A minibinder and its mutants against 6-carboxy-5,6,7,8-tetrahydropterin synthase

The starting design was a helical minibinder of 67 residues, which lay with its first two helices against 6-carboxy-5,6,7,8-tetrahydropterin synthase from Pseudomonadota. All structures and binding effects described here were computed, and none was measured.

The target sequence: MFELSKQFRFDAAHTLQRAIETESSRRIHGHSYRAEVTVRGTPDPASGMIVDLGVLEAALFDAHEALDHRFLDEINDLGPATMENLCLWIWRRLEPAVGNLARVTVFRDSSGETCVYHGPEVTA

The starting binder: SMSDEEFKAAVIAEARNPKAGDDAEDVAGDEARAFMMRLIIKIAEKHGQPEVARELREILAEFLKNQ

Predicted starting complex, target first:
């Protein structure tokens, strides 16, 4: 079994809804993120690859373009702009094109925070 | 999602009353401020509000002159 990882970076912003104070005073947070996508499998005997790298690169470019310099509040399927939801969103975006995803990881390098999503539990 | 009016109000307010250290990327408050300003300018452009982006660029230019 082999694993292959590829990273991309994006900068994005979102609002912070203050639970105790007025909603008319929304604040904006901006962050630099690093995402890592990992696939796992056995190499195809014909190609020698566990994933077609061109397919992987195109899928990551699509995710990058959807997230980079965007207002995350406008991404309807994302929900609250948490690292957990970014992991889930990236997983769902890539899954149709990349069938052997092992995990998606989002980093905030400035804070040292990391969130890893290992995919849904396999129930059969 | 935010209306265009809510978006404009939020980004202009943020530009005029920044918090030091908001997503600073290990840099001083002025550098973190510049990062934030450049980010929201590009977001305004992608949000289809070039007039807001132009106003934000003027605010950023004035901020940079005063450093």
């Amino acid at each position: 079994m082999f694993e292959l990882s590829k990273q991309f970076r994006f900068d994005a912003a979102h609002t912070l809804q203050r639970a105790i104070e007025t909603e008319s005073s929304r604040r904006i947070h901006g962050h630099s993120y690093r995402a890592e996508v990992t696939v796992r499998g056995t190499p195809d005997p014909a190609s020698g690859m566990i994933v077609d790298l061109g397919v992987l690169e195109a899928a990551l470019f699509d995710a990058h373009e959807a997230l980079d310099h965007r207002f995350l509040d406008e991404i309807n399927d994302l929900g609250p702009a948490t690292m957990e939801n970014l992991c889930l969103w990236i997983w769902r975006r890539l899954e149709p094109a990349v069938g052997n995803l092992a995990r998606v990881t989002v980093f905030r390098d400035s804070s040292g925070e990391t969130c890893v999503y290992h995919g849904p539990e396999v129930t059969a | 999602s935010m209306s265009d009016e809510e978006f404009k109000a939020a980004v202009i307010a943020e530009a005029r009353n920044p918090k030091a250290g908001d997503d600073a990327e290990d840099v001083a408050g002025d550098e973190a401020r510049a990062f934030m300003m450049r980010l929201i300018i590009k977001i305004a452009e992608k949000h289809g509000q070039p007039e807001v982006a132009r106003e934000l660029r003027e605010i950023l230019a004035e901020f940079l002159k005063n450093q």

Helix 2 supplied most of the interface. Its F35, M36 and L39 covered target strand residues D11 to A13 and I28 to H31, while K42, I43 and K46 met the target loop from D68 to F71. From helix 1, A10 rested on target I28 and E14 formed a salt bridge with target R27. Binder M2 and F7 leaned on target F71. Each mutant was made from, and compared with, the best design so far, which we will call the reference.

We begin with D22→F + D23→E + E25→G + K65→P, which ranked level with the start. In the loop between helices 1 and 2, E23 made a backbone hydrogen bond to target G30 and G25 grazed target S110. Neither F22 nor P65, over in helix 3, had a lasting contact. The start remained the reference.

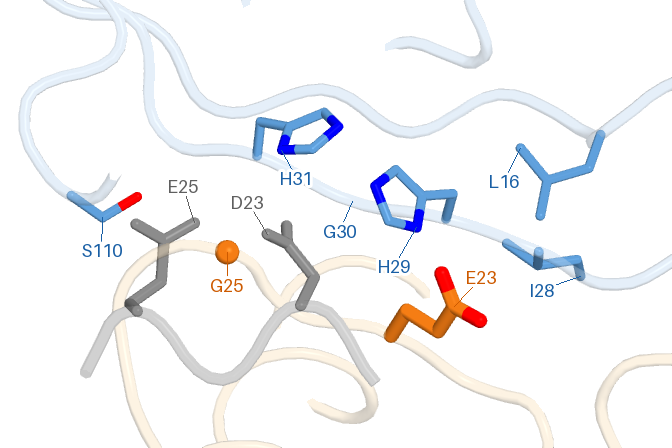
D23→E and E25→G near target H29, G30, H31 and S110, with the old binder laid onto the new pose, old side chains in gray, new in orange and target residues in blue. Here and below, any dashes link polar atoms that lie close in one sampled model; the description keeps to bonds found in a majority of the models.

E25→Y alone left predicted affinity about unchanged. The glutamate had only brushed target H31 and S110, and although the tyrosine settled against target S32, the ring brought no evident advantage.

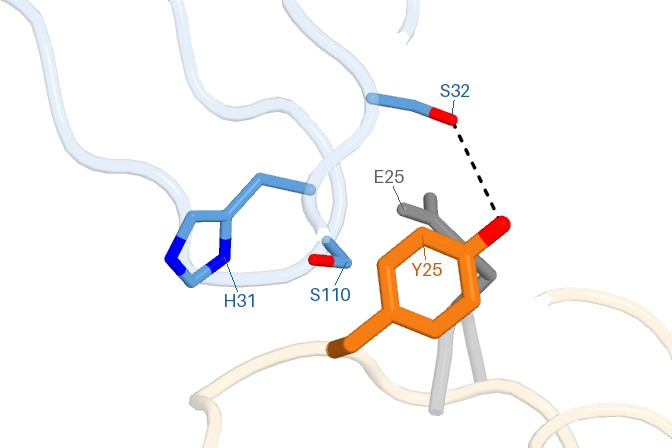
E25→Y beside target H31, S32 and S110.

The mutant E25→Q + I43→E ranked lower, and could not be placed reliably on the target. Binder I43 had sat among target A13, H69, R70 and F71. Since position 25 had tolerated other replacements, the likelier cause was the charge at 43, where a carboxylate would have to shed water to fill a hydrophobic side chain's place.

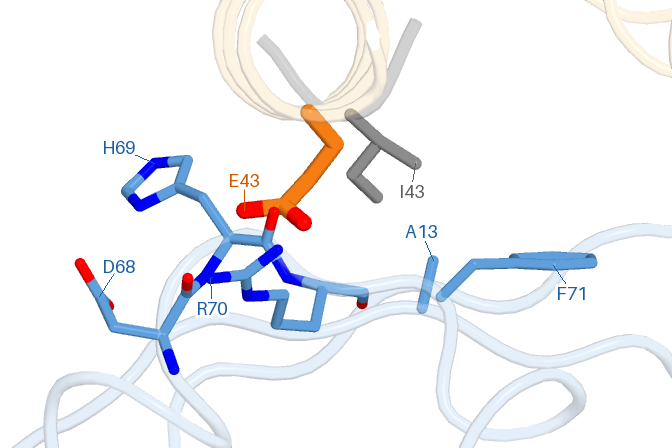
I43→E laid onto the earlier pose, among target A13, H69, R70 and F71.

With S1→R + A10→I + D23→E + L39→P, predicted affinity was far lower. No trustworthy pose emerged. Binder L39 had reached from helix 2 to target D11, A12, A13, G30 and H69. Proline would remove much of that packing and disturb the helix's hydrogen bonding, making it a plausible cause, though it was not tested alone.

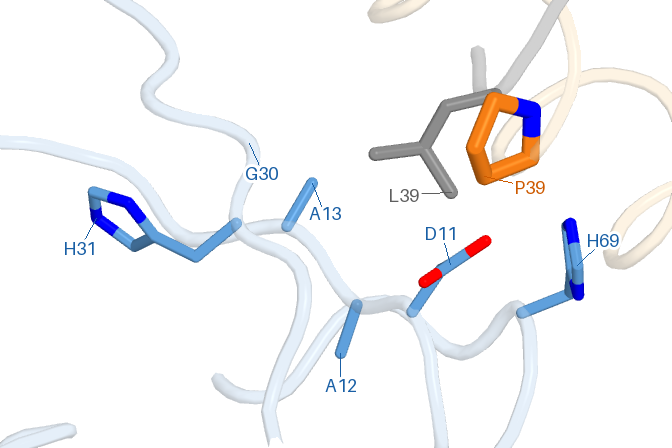
L39→P laid onto the earlier pose, facing target D11, A12, A13, G30 and H69.

F7→Y + D23→G + L39→G + K46→E underperformed badly in silico, and its position on the target was uncertain. Glycine at 39 left no side chain to pack and may have loosened the helix. But binder F7 had touched target F71, and K46 the target's D68 to R70, so the loss may have had several sources.

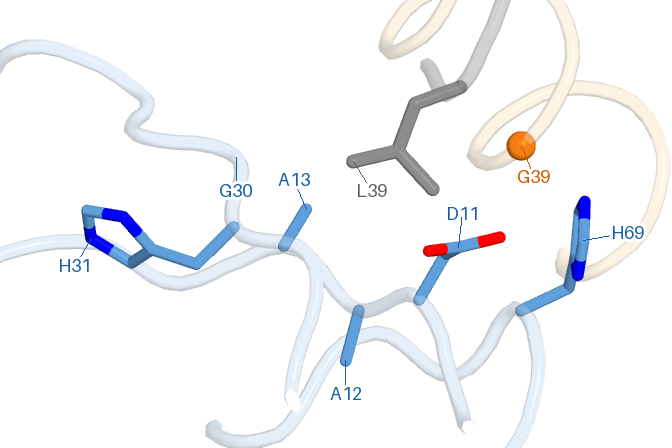
L39→G opposite target D11, A12, A13, G30 and H69.

Next came D23→Y + E25→N + F35→Y + M36→I, which ranked far lower, again without a dependable pose. Binder F35 had lain on target D11, G30 and H31, and M36 on target I28 and H29. An added hydroxyl or a stiffer, branched side chain might fit poorly against these strands, but their effects could not be separated from the loop replacements.

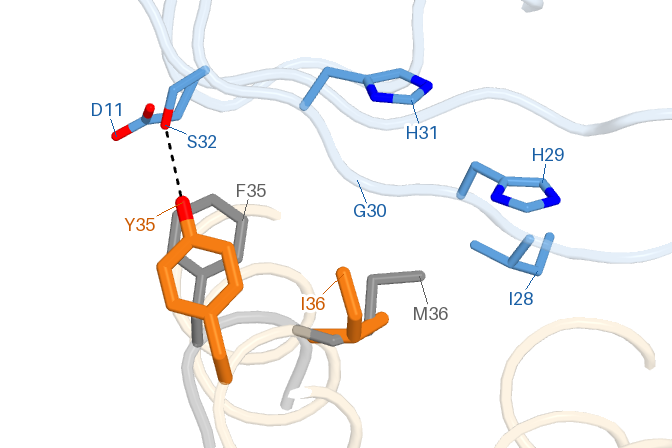
F35→Y and M36→I with target D11 and I28 to S32.

A10→L, in helix 1, gave a far higher predicted affinity. Alanine had reached only target I28, whereas leucine also lay against target R26. Elsewhere, binder I40 closed onto target I28, and hydrogen bonds appeared from binder K19 to target R27 and from binder E25 to target S110. The larger hydrophobic side chain probably filled space that alanine had left open. This mutant became the reference.

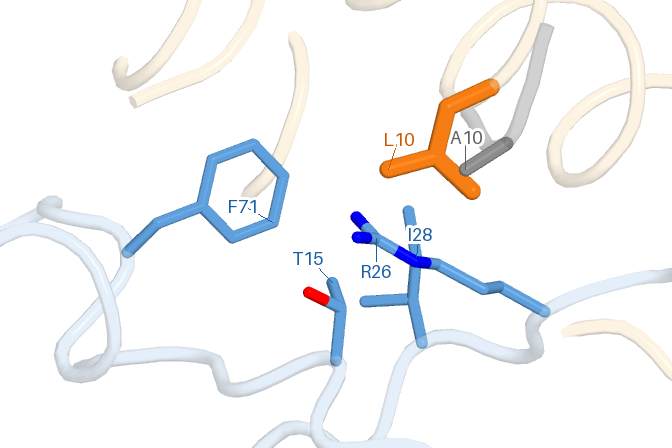
A10→L among target T15, R26, I28 and F71.

On that background, H47→R ranked higher. In helix 2, histidine had offered target E74 a hydrogen bond, and arginine turned this into a salt bridge. A long, dependably positive side chain suits a glutamate, and that apparently outweighed the contacts lost by binder V11, E14 and E25. R47 was carried forward with L10.

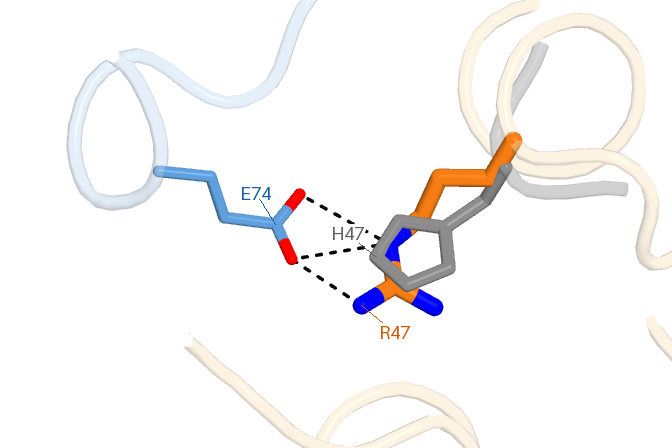
H47→R beside target E74.

V11→K + D23→H was expected to hurt greatly. Both new residues made contacts, K11 with target I28 and H23 with target H29 and G30. However, binder L10, E14 and L39 lost their packing on target F71, I28 and G30, respectively. A lysine charge beside the hydrophobic I28 may have unsettled helix 1, although the histidine could also have contributed.

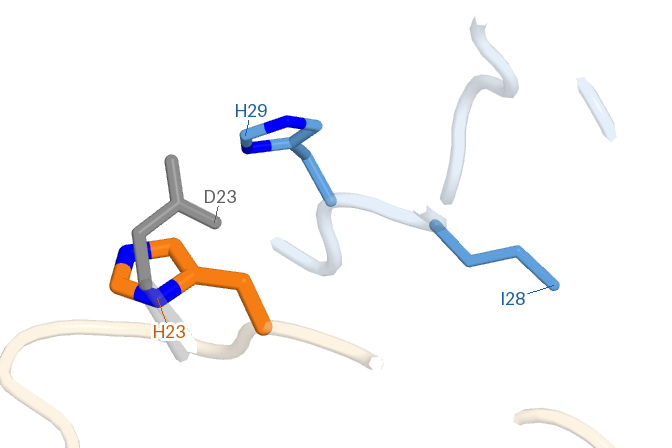
D23→H near target I28 and H29, with the old binder laid onto the new pose.

D23→N made no appreciable difference to the ranking. The aspartate had no persistent contact in the reference, and the asparagine gained a hydrogen bond to target G30. That bond joined two backbones, so it said little about which side chain belonged here.

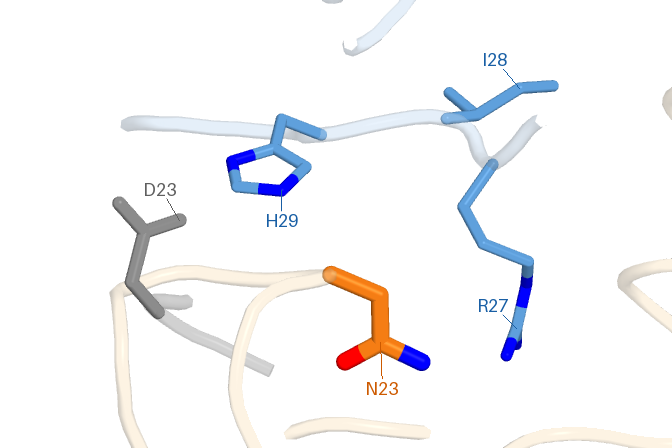
D23→N near target R27, I28 and H29, with the old binder laid onto the new pose.

The charge reversal K19→E performed much like the reference in silico. This loop lysine had skimmed target S25 and R27. Glutamate might seem a natural partner for the arginine, but it made a backbone hydrogen bond to it and no salt bridge.

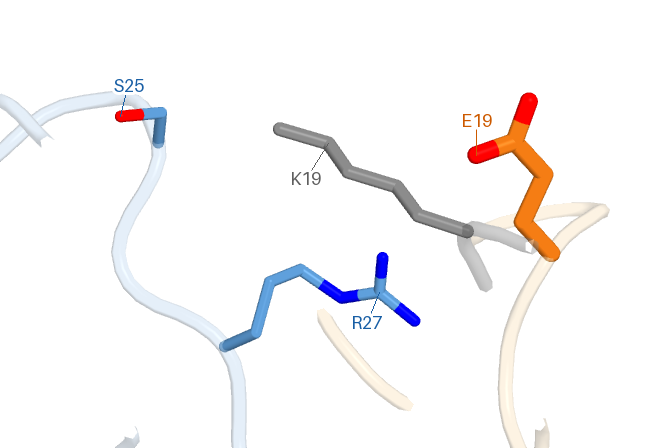
K19→E next to target S25 and R27.

For I43→V, predicted affinity held roughly steady. Valine kept the contacts with target H69, R70 and F71, suggesting that a somewhat smaller hydrophobic side chain was enough here. The reference retained isoleucine.

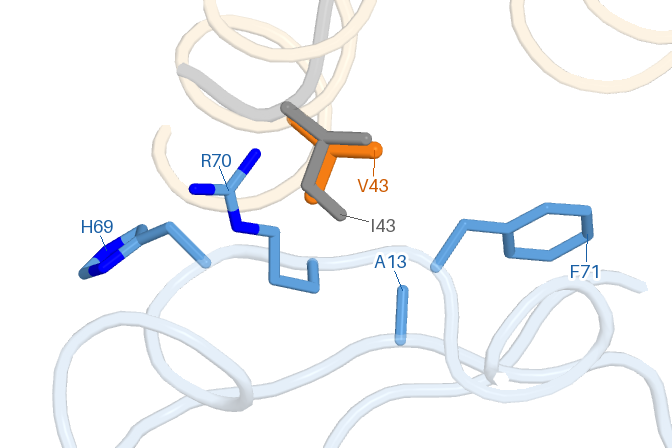
I43→V against target A13, H69, R70 and F71.

E14→Q ranked alongside the reference, in which the glutamate simply rested on target I28. Glutamine kept that contact, bonded to the I28 backbone and touched target R27, while binder L10 lost target F71. The gains and losses may have cancelled.

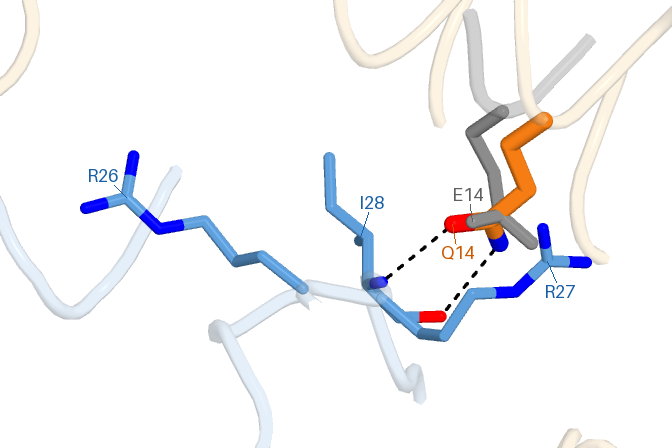
E14→Q beside target R26, R27 and I28.

K46→E, now on its own, lowered predicted affinity. The lysine had lain along target H69 and R70 and donated a hydrogen bond to the backbone of target D68, despite the positive charge of R70 nearby. Glutamate exchanged all this for a salt bridge with R70. The packing and the backbone bond seem to have been worth more than matching the nearest charge.

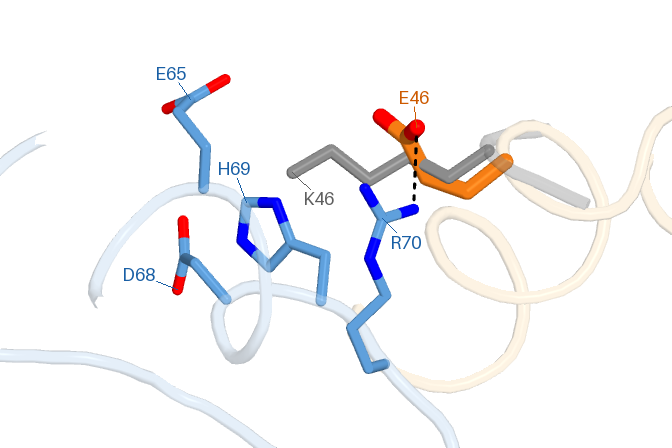
K46→E with target E65, D68, H69 and R70.

The pair M2→N + V11→I underperformed in silico. I11 sat more fully on target I28 than valine had, but N2, near the binder's amino terminus, gave up methionine's contact with target F71, and binder L10 lost that ring too. Uncovering F71 was a plausible cost, though neither replacement was isolated.

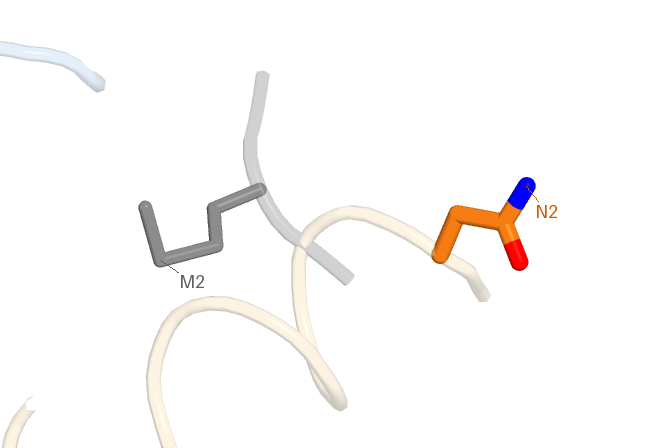
M2→N, with the old binder laid onto the new pose and no target residue near enough to be drawn.

L10→M + F35→W was expected to help, and became the reference. M10 kept target I28 and F71 and added target T15, while W35 covered target D11, G30 and H31 as phenylalanine had. Along helix 2, I40 and I43 gained packing as M36 and L39 lost some. Either methionine's reach or tryptophan's broader ring could have accounted for the gain.

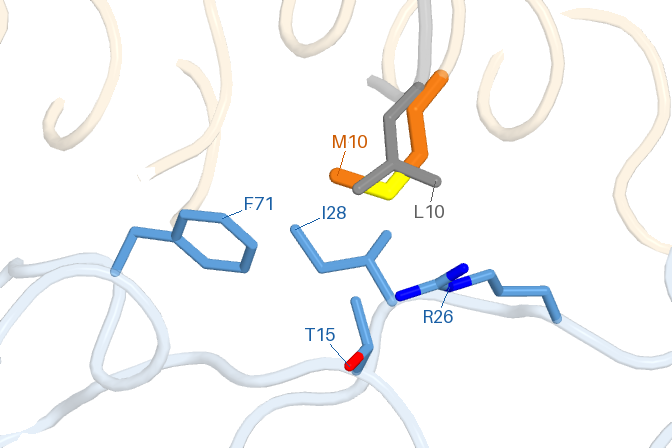
L10→M among target T15, R26, I28 and F71.

M10→L + D22→E + E25→G + I40→L outperformed that reference in silico and took its place. L10 lay on target R26 and I28, and L40 preserved isoleucine's contact with I28. In the binder loop, E22 formed a salt bridge with target R27 where the shorter aspartate had found no stable partner, and A24, beside the new glycine, made a backbone hydrogen bond to target S110. Binder E14 also gained contacts with target R27 and I28. A better seated loop may explain the result, but no single replacement could be credited.

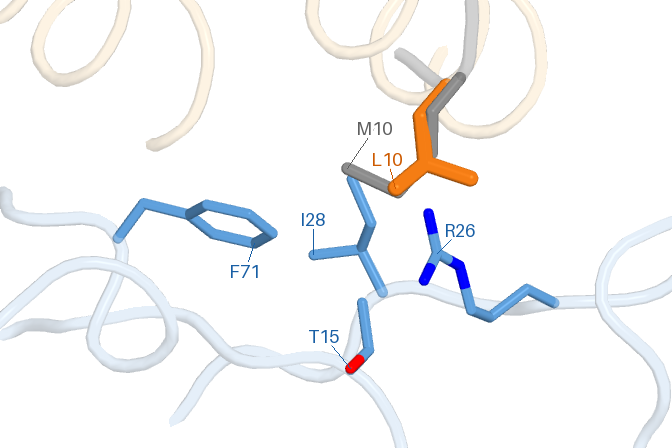
M10→L with target T15, R26, I28 and F71.

S3→T + D23→E ranked lower. Position 3 had no stable contact before or after. Binder D23 by now hydrogen bonded to target H29 and lay against both H29 and H31. Glutamate kept H29 but lost H31, and the bond from binder A24 to target S110 disappeared. Since D23→E had earlier been part of a neutral mutant, any cost of the longer side chain probably depended on the surrounding loop.

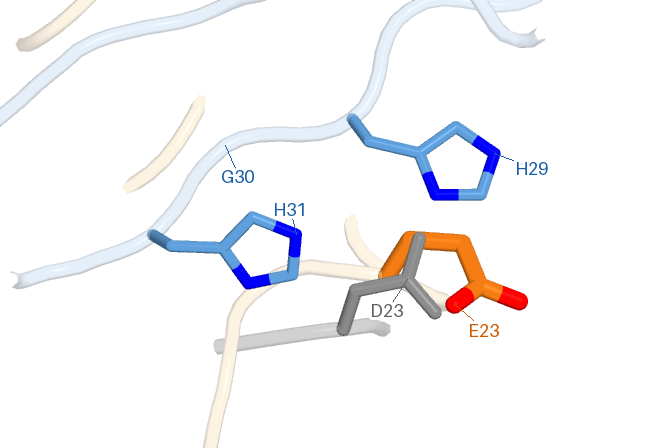
D23→E beside target H29, G30 and H31.

The best design overall therefore carried A10→L + D22→E + E25→G + F35→W + I40→L + H47→R. It ranked far above the start, and its interface was predicted with confidence.

Its sequence: SMSDEEFKALVIAEARNPKAGEDAGDVAGDEARAWMMRLLIKIAEKRGQPEVARELREILAEFLKNQ

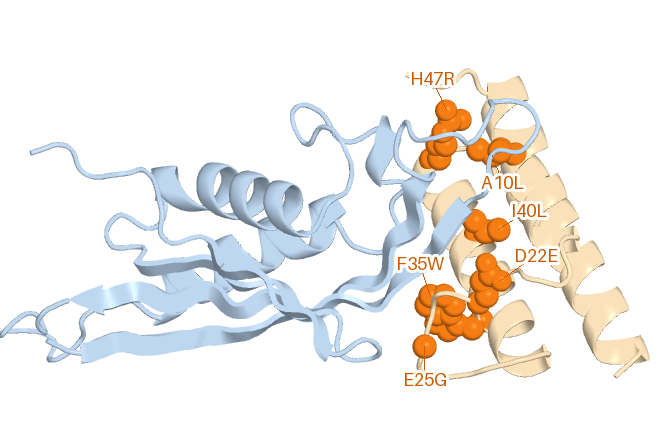
The whole final complex, with the target in pale blue, the binder in pale orange and side chains that differ from the start as orange spheres.

What, then, did this target want? The predictions favored hydrophobic cover for target I28 and F71. The clearest case was leucine over alanine at binder position 10, with V11, M36 and L40 also gathered around I28, and M2 and F7 on F71. Along helix 2, the best designs had an aromatic ring at 35 and leucine at 39, and isoleucine or valine served equally at 43. Among polar contacts, the predictions favored arginine at 47 for target E74 and lysine at 46 for the target's D68 to R70. Glutamates at 14 and 22 paired with target R27 in the best design, though neither charge was shown to be necessary.

The predictions argued against glutamate at 46, despite the inviting arginine opposite. Less certainly, because these came in combinations, they disfavored proline or glycine at 39, a charge at 11 or 43, and a small polar residue at 2. Single replacements in the binder loop, at 19, 23 and 25, changed little even when they added a contact.